Designing a minibinder for a phage tail terminator

How does a small protein hold on to a site made mostly of β-strands? Strands offer backbone hydrogen bonds only to a partner that lines up closely, and the side chains around them mix greasy patches with positive charge. That is the problem posed by our target, a phage tail terminator family protein from Paenibacillus.

Target sequence: MPQVNFNDVRYAVHAALDAAFPDIEIMGEEIKQGLTPPCFFVRFLESEHMRLIGRRYMRYHPMVIRYYAVDQTNESMYRMAEDLTRILEWISISGALAKGTGIRFEIVDGVLHFFVEYNFHVIKTKEPETKMNHIKQEGRLK

Starting binder, 67 residues: DEVIVLMNPEYVAELTDKDGEKGVLFRYDDGDEIRYRFAPEDDPEDGEDLEEVTPEEAEEALKAAAQ

In silico complex, binder last:
């Protein structure tokens, strides 16, 4: 059973971008110095961890990929948006294919903002039993 | 720890099946077709083999739940 956390999702997106664009640096941490285009930033947006019923949850992972183009032309940014749509439609996360959903983009101040989500139904594993652990688990959803 | 049960599902609804069991209905695209799975609230084995539901059964259940 594959496990998943935020970094597994982030690493999968990084791997897909590196495979498609090996010469474009991916900046994963805050940069105190100036940018050197071309480069990507990959960020989670407001993620959600929603309890459904019992130990069943939905994990929602909305993300933005910001692309700083060398020439800052609309043509090059539209081309990148097309490429990202193709590249991120299906990626491998934790050894399984995940479909990118909610795909959209916008150009703001000469920067391409590309949006995609990778969402999962997960089940929270039970804690290892202790001698005193007979508590029934009841869902709060419903 | 959390374990993946379904990749990229859409949560559709909380339902009670014909046997009175509470659960949730998911819809998802597996790359070839749209599928539905019903996930019961209690799964004592934490099973990965959720019951597949036909699109017709899903539609009927959703219509019943909307009433």
């Amino acid at each position: 059973m594959p496990q998943v956390n935020f970094n597994d999702v982030r690493y999968a997106v990084h791997a897909a971008l590196d495979a498609a664009f090996p010469d474009i640096e991916i900046m994963g941490e805050e940069i105190k110095q100036g940018l050197t285009p071309p480069c990507f930033f990959v960020r989670f947006l407001e993620s959600e961890h929603m309890r459904l019923i019992g130990r069943r949850y939905m994990r929602y992972h909305p993300m933005v990929i910001r692309y700083y183009a060398v020439d800052q032309t609309n043509e090059s940014m539209y081309r990148m948006a097309e490429d990202l749509t193709r590249i991120l439609e299906w990626i491998s996360i934790s050894g399984a294919l995940a479909k990118g959903t909610g795909i959209r983009f916008e150009i703001v101040d000469g920067v391409l903002h590309f949006f995609v989500e990778y969402n999962f139904h997960v089940i929270k594993t039970k804690e290892p039993e202790t001698k005193m652990n007979h508590i029934k688990q009841e869902g709060r959803l419903k | 720890d959390e374990v993946i049960v379904l990749m990229n599902p859409e949560y559709v609804a909380e339902l009670t099946d014909k046997d009175g069991e509470k659960g949730v209905l998911f819809r998802y695209d597996d790359g070839d077709e749209i599928r539905y799975r019903f996930a019961p609230e209690d799964d004592p084995e934490d099973g990965e083999d959720l019951e597949e539901v036909t699109p017709e059964e899903a539609e009927e259940a959703l219509k019943a739940a909307a009433q």

The binder lays its first strand along the target's Asn119 to Ile123, while its other strands and loops reach toward target Leu52, Ile53, Arg55, Arg56 and Lys99. All structures here, and all verdicts on whether binding rises, falls or holds, are computed rather than measured. Each trial edits the baseline, the best binder so far, at several positions at once, so explanations are inferences.

Trial 1. When introduced together, Leu6Phe, Met7Gln, Glu14His and Asp43Asn are predicted to impair binding. Phe6 and Gln7 keep the old first-strand contacts, but His14 trades packing on target Ile53 for a hydrogen bond to the backbone of target Leu52. In a loop, neutral Asn43 gives up the salt bridge to target Arg56, a plausible cost beside such a basic patch.

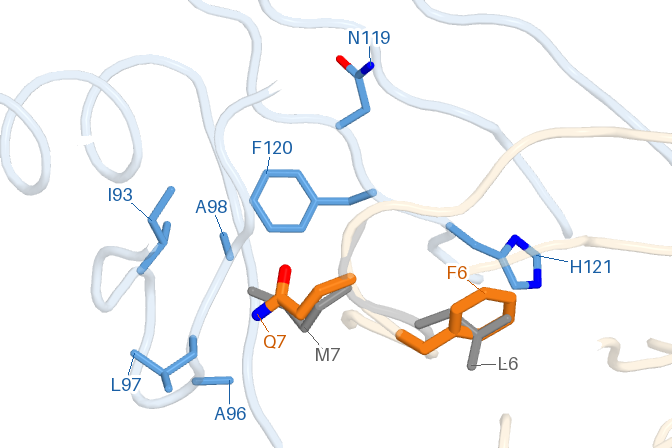
Met7Gln and Leu6Phe near target Ala96, Ala98, Phe120 and His121, with old side chains gray, new ones orange and target residues blue. Each close-up shows one of several predicted models, with close polar atoms joined by dashes; only those that persist from model to model count as bonds in the text.

Trial 2. With Pro9Asn and Ala39Gly, the binder is expected to grip far worse. Pro9 ordinarily rests against target Met58, Phe120 and His121, and Ala39, on the third strand, against target Arg56. Both edits remove nonpolar surface and loosen the backbone, but the variant has no reliable pose to show which matters.

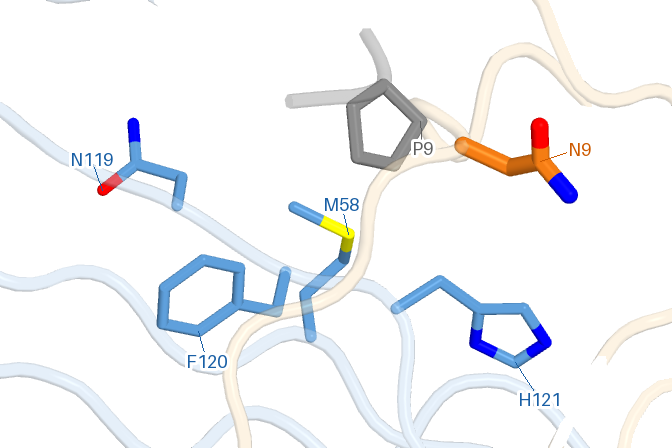
Pro9Asn, laid onto the baseline's pose, near target Met58, Phe120 and His121.

Trial 3. If the binder undergoes Met7Gly and Phe26Leu, its complex is predicted to form more readily. Position 7 stops packing on target Ala96, Ala98 and Phe120 and instead makes a backbone hydrogen bond with target His121. On the second strand, Leu26 keeps His121 but lets go of target Leu52 and Met58. The pose shifts: binder Ile4 now pairs with target Ile123, and Glu2 replaces Asp1 at target Thr125. Less bulk may let the strands settle into a better register. Both edits enter the baseline.

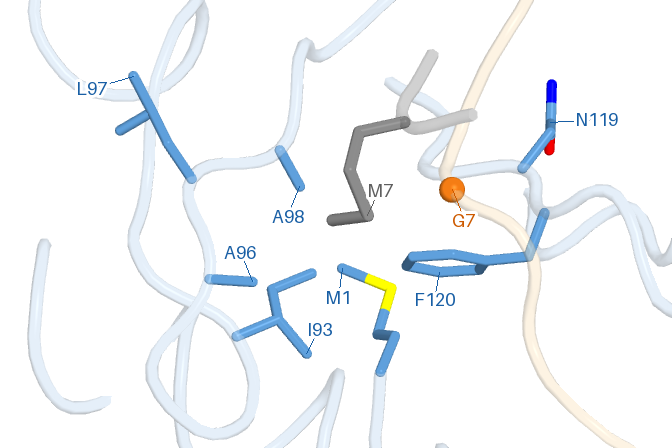
Met7Gly beside target Ala96, Ala98 and Phe120.

Trial 4. The bottom line on Tyr11His, Gly23Tyr, Glu41Asp and Glu51Lys is much poorer predicted binding. No dependable pose emerges. In the baseline, Tyr11 covers target Met50 and Leu52, and Glu41 leans on target Ile53. Smaller replacements may cover this greasy patch poorly, while a ring at 23 could crowd it. Binder Glu51 has no steady contact to lose.

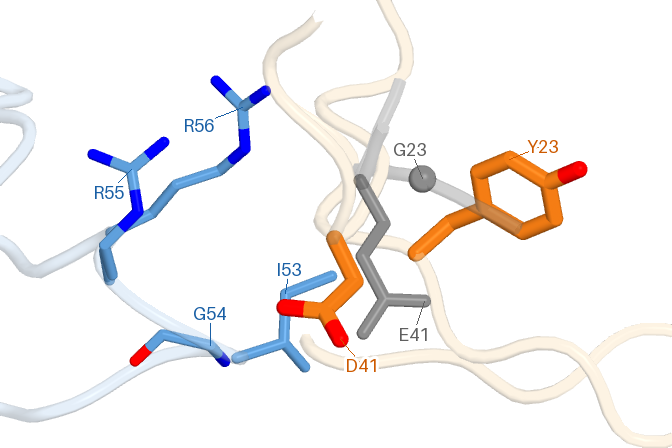
Glu41Asp and Gly23Tyr near target Ile53, Arg55 and Arg56.

Trial 5. Introducing Leu6Lys, Tyr28Phe and Pro44Asn impairs predicted binding. Lys6 loses leucine's backbone bond to target His121 and its packing on His121 and Ile123. Phe28, lacking a hydroxyl, drops its own hydrogen bond to His121. Asn44 picks up target Arg55, but the pose shifts and binder Ile4 unpairs from Ile123, suggesting that the strand alignment has slipped.

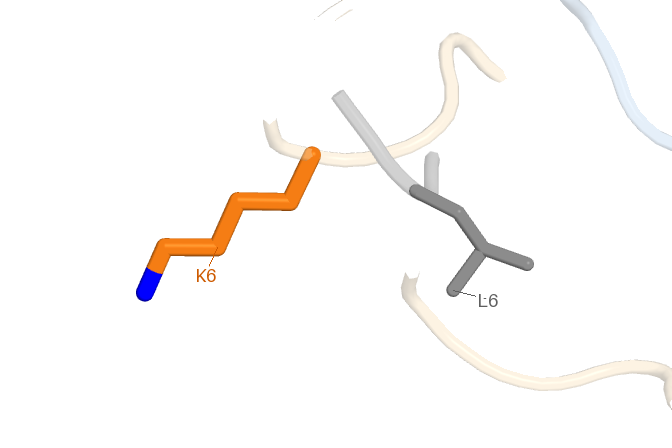
Leu6Lys, with the old binder laid onto the new pose and no target residue close enough to draw.

Trial 6. With Ile4Lys, Arg27Lys, Asp29Phe and Leu50Ile, the modelled binder grips better. Lys4 keeps the backbone bond to target Ile123 but stops packing on Thr125. Lys27 no longer holds a positive charge close to target Lys99, which may ease repulsion. Phe29 gives up a salt bridge to Lys99, yet still packs on it and on target Trp90, surfaces that suit a ring. Binder Ile50 remains marginal. Elsewhere, Asn8 gains a hydrogen bond to the backbone of target Asn119, and Tyr28 loses its bond to His121. All four edits carry forward.

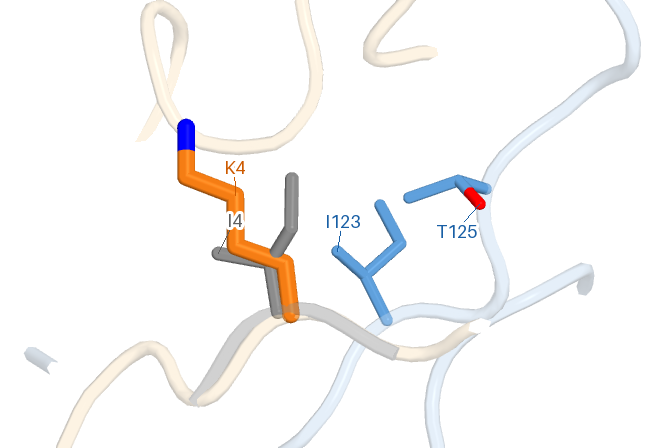
Ile4Lys beside target Ile123 and Thr125.

Trial 7. After Asn8Val, Pro9Ala and Gly23Lys, the complex is expected to form less readily. Val8 still packs on target Ala98 and Phe120, but lacks the amide that bonds to the backbone of target Lys99 and Asn119. Ala9 gains a backbone bond with Asn119, apparently too little compensation. Lys23 only grazes target Ile53, and the salt bridge from binder Asp46 to target Arg55 disappears.

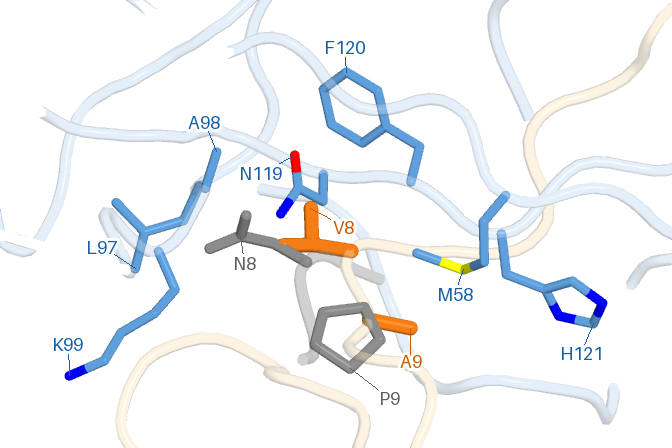
Asn8Val and Pro9Ala near target Ala98, Lys99, Asn119 and Phe120.

Trial 8. For Leu6Val, Tyr28Trp and Gly31Glu, the forecast is far poorer binding. The variant cannot be placed with confidence. Shorter valine may not span target His121 and Ile123 as leucine does. Positions 28 and 31 only brush target His121 and Trp90, respectively, and larger residues there might not fit.

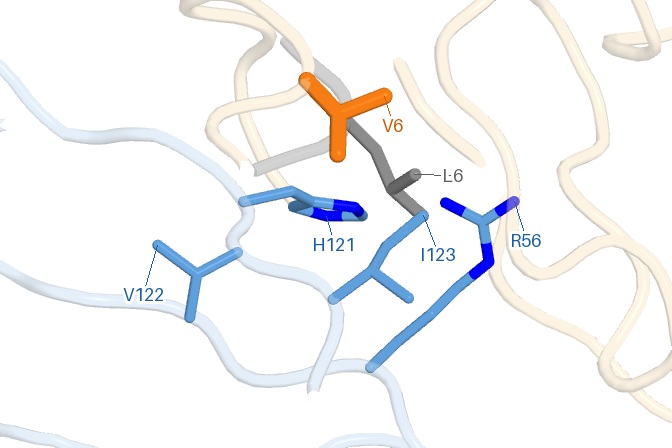
Leu6Val near target His121 and Ile123.

Trial 9. Together, Leu26Phe, Phe29Tyr and Asp46Leu sharply impair predicted binding. No trustworthy pose remains. Leucine cannot replace the loop's salt bridge from Asp46 to target Arg55. Phe26 also restores bulk at target His121, and Tyr29 adds a hydroxyl where the ring meets target Trp90 and Lys99. Any of these could contribute.

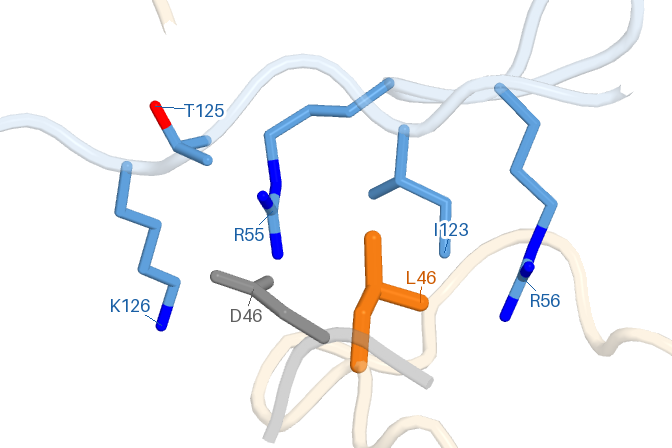
Asp46Leu near target Arg55 and Arg56.

Trial 10. With Pro9Tyr and Ala39Tyr, the binder is predicted to grip worse. Both rings pack on target His121, and Tyr9 adds a backbone bond with target Asn119. However, binder Pro40 and Asp43 lose their backbone hydrogen bonds to target Arg56 and Arg55, and Glu14 leaves target Ile53. The extra bulk may pry that side of the interface away.

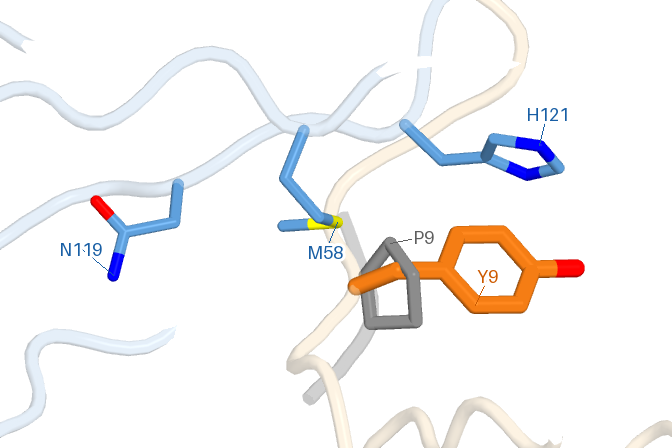
Pro9Tyr near target Met58, Asn119 and His121.

Trial 11. Given Lys4Ile, Pro9Tyr, Tyr11Lys and Glu33Lys, the modelled complex forms far less readily. Its pose is unresolved. Earlier baselines tolerate Ile4, Tyr9 still docks in trial 10, and Glu33 has no steady contact. Suspicion therefore falls on Lys11, which puts a charge where a ring covers target Met50, Leu52 and Met58.

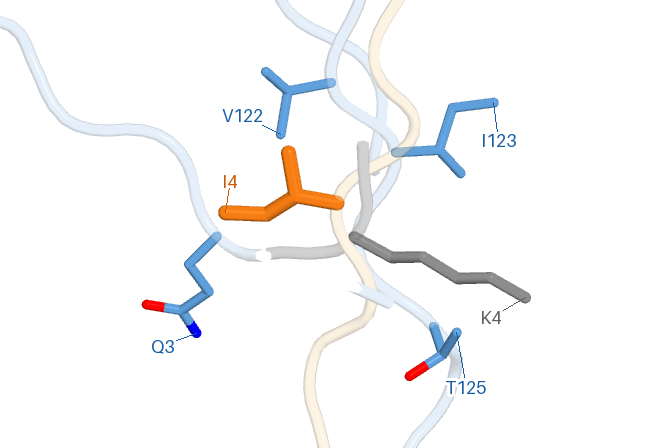
Lys4Ile beside target Val122, Ile123 and Thr125.

Trial 12. The computed verdict on Leu6Tyr and Gly23Trp is much poorer binding. Again there is no credible pose. Tyrosine may fit leucine's place on target His121 and Ile123 badly, or tryptophan may be too large where glycine skims target Ile53.

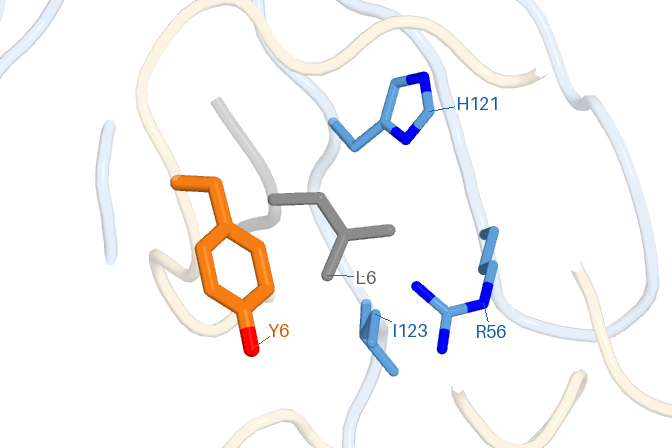
Leu6Tyr near target Arg56, His121 and Ile123.

Trial 13. When introduced, Asp1Ser, Asn8Ser, Phe29Leu and Ala39Leu are expected to impair binding severely. With no firm pose, only the old contacts guide us. Ser1 cannot keep the salt bridge to target Lys124, Ser8 may fall short of the target backbone at Lys99 and Asn119, Leu29 offers target Trp90 no ring, and Leu39 adds bulk against target Arg56.

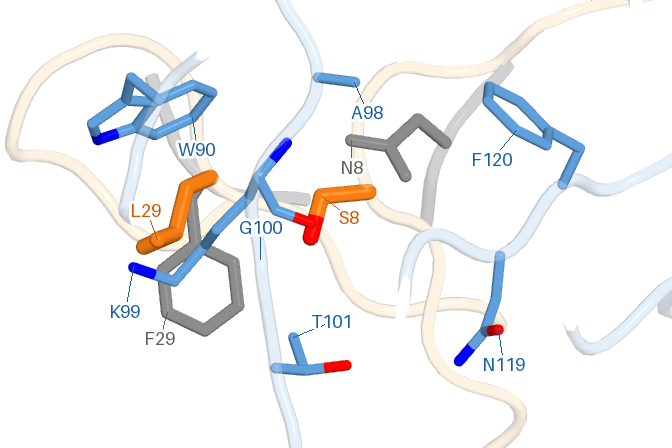
Asn8Ser and Phe29Leu, laid onto the baseline's pose, near target Trp90, Lys99 and Asn119.

Trial 14. With Val24Thr, Ala39Pro and Glu41Asn, the predicted grip is far worse. No convincing pose is found. Thr24 brings a hydroxyl to the oily surface of target Leu52 and Ile53, Asn41 shortens another contact with Ile53, and Pro39 may distort the strand beside target Arg56.

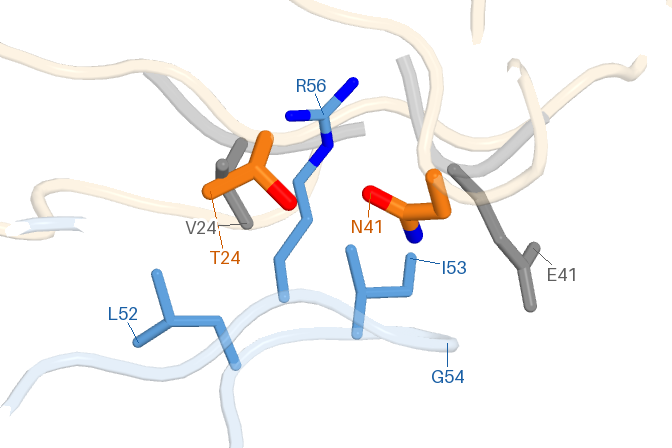
Glu41Asn and Val24Thr, laid onto the baseline's pose, near target Leu52 and Ile53.

Trial 15. If the binder takes Pro9Ala, Asp30Glu and Asp49Ser, the complex is predicted to form more readily. Ala9 exchanges packing on target His121 for a backbone bond with target Asn119, plausibly because it has the NH that proline lacks. Unlike in trial 7, binder Asn8 remains beside it. Glu30 just reaches target Trp90, and Ser49 makes no steady contact. Binder Tyr28 regains its hydrogen bond to His121, and Phe29 adds target Thr101. All three edits join the baseline.

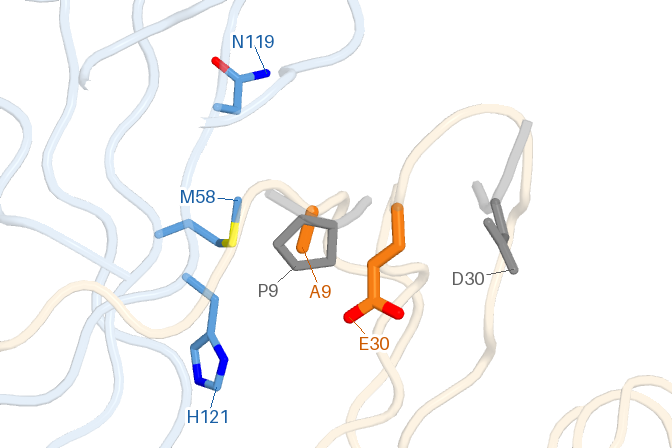
Pro9Ala and Asp30Glu, with target Met58, Asn119 and His121 drawn.

Trial 16. The upshot of Tyr28Glu and Pro44Ala is poorer predicted binding. Glu28 scarcely reaches target His121, losing tyrosine's hydrogen bond, while Ala44 gives up only glancing contact with target Arg55 and Lys126. The lost bond is a plausible cause, though trial 6 shows that a design can advance without it.

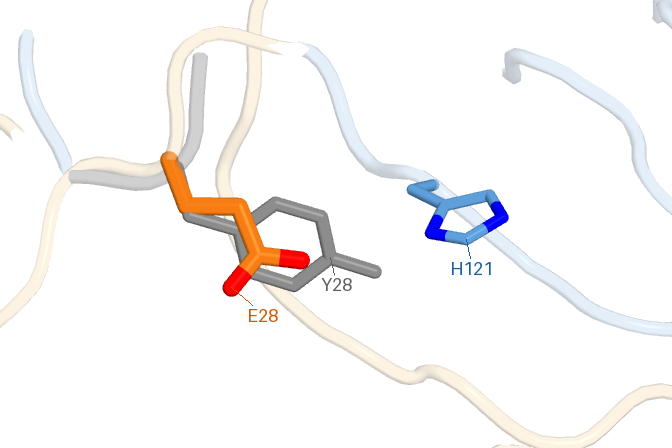
Tyr28Glu beside target His121.

Trial 17. Introducing Glu2His and Val3Ile has essentially no effect on predicted binding. His2 holds target Thr125 through its backbone, just as glutamate does, and Ile3 packs on target Val122 like valine. The baseline stays unchanged.

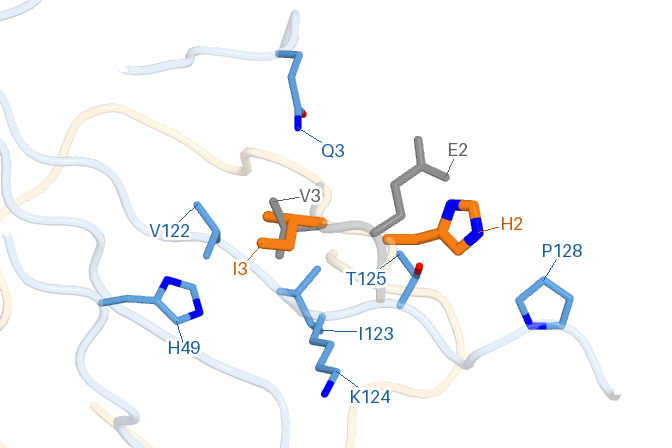
Val3Ile and Glu2His near target Val122 and Thr125.

The best design is the one from trial 15, carrying Ile4Lys, Met7Gly, Pro9Ala, Phe26Leu, Arg27Lys, Asp29Phe, Asp30Glu, Leu50Ile and Asp49Ser. It is predicted to bind far better than the start, with a confidently modelled interface.

Final sequence: DEVKVLGNAEYVAELTDKDGEKGVLLKYFEGDEIRYRFAPEDDPEDGESIEEVTPEEAEEALKAAAQ

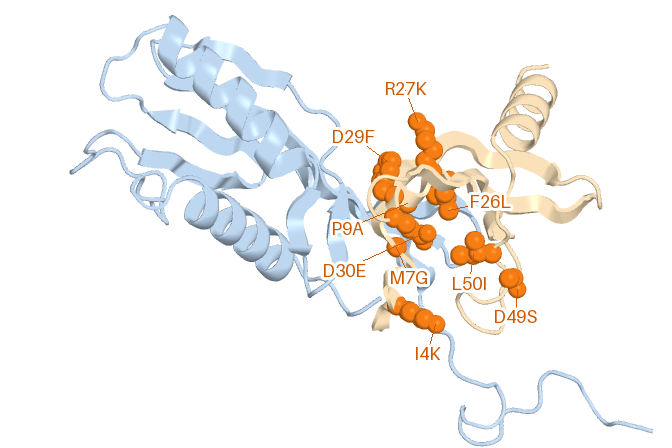
The final complex, with the target pale blue, the binder pale orange and side chains that differ from the start as orange spheres.

What does this target want? The predictions favor, above all, a well-aligned strand, with binder positions 2, 4, 6, 7 and 9 bonding to the target backbone from Thr125 to Asn119. Small residues suit 7 and 9, leucine suits 6, and asparagine at 8 adds side-chain hydrogen bonds. Positions 2 and 3 appear more forgiving.

Around that strand, they favor binder Tyr11 and Val24 on the greasy patch around target Leu52, Leu26 and Tyr28 at target His121, and Phe29 across target Trp90 and Lys99. Acidic residues at binder positions 1, 43 and 46 meet target Lys124, Arg56 and Arg55, respectively. They disfavor removing those acids, putting charge at 6 or 11, shortening Glu41, or adding bulk at 23 and 39. Since no edit is tested alone, these preferences are leads rather than proven rules.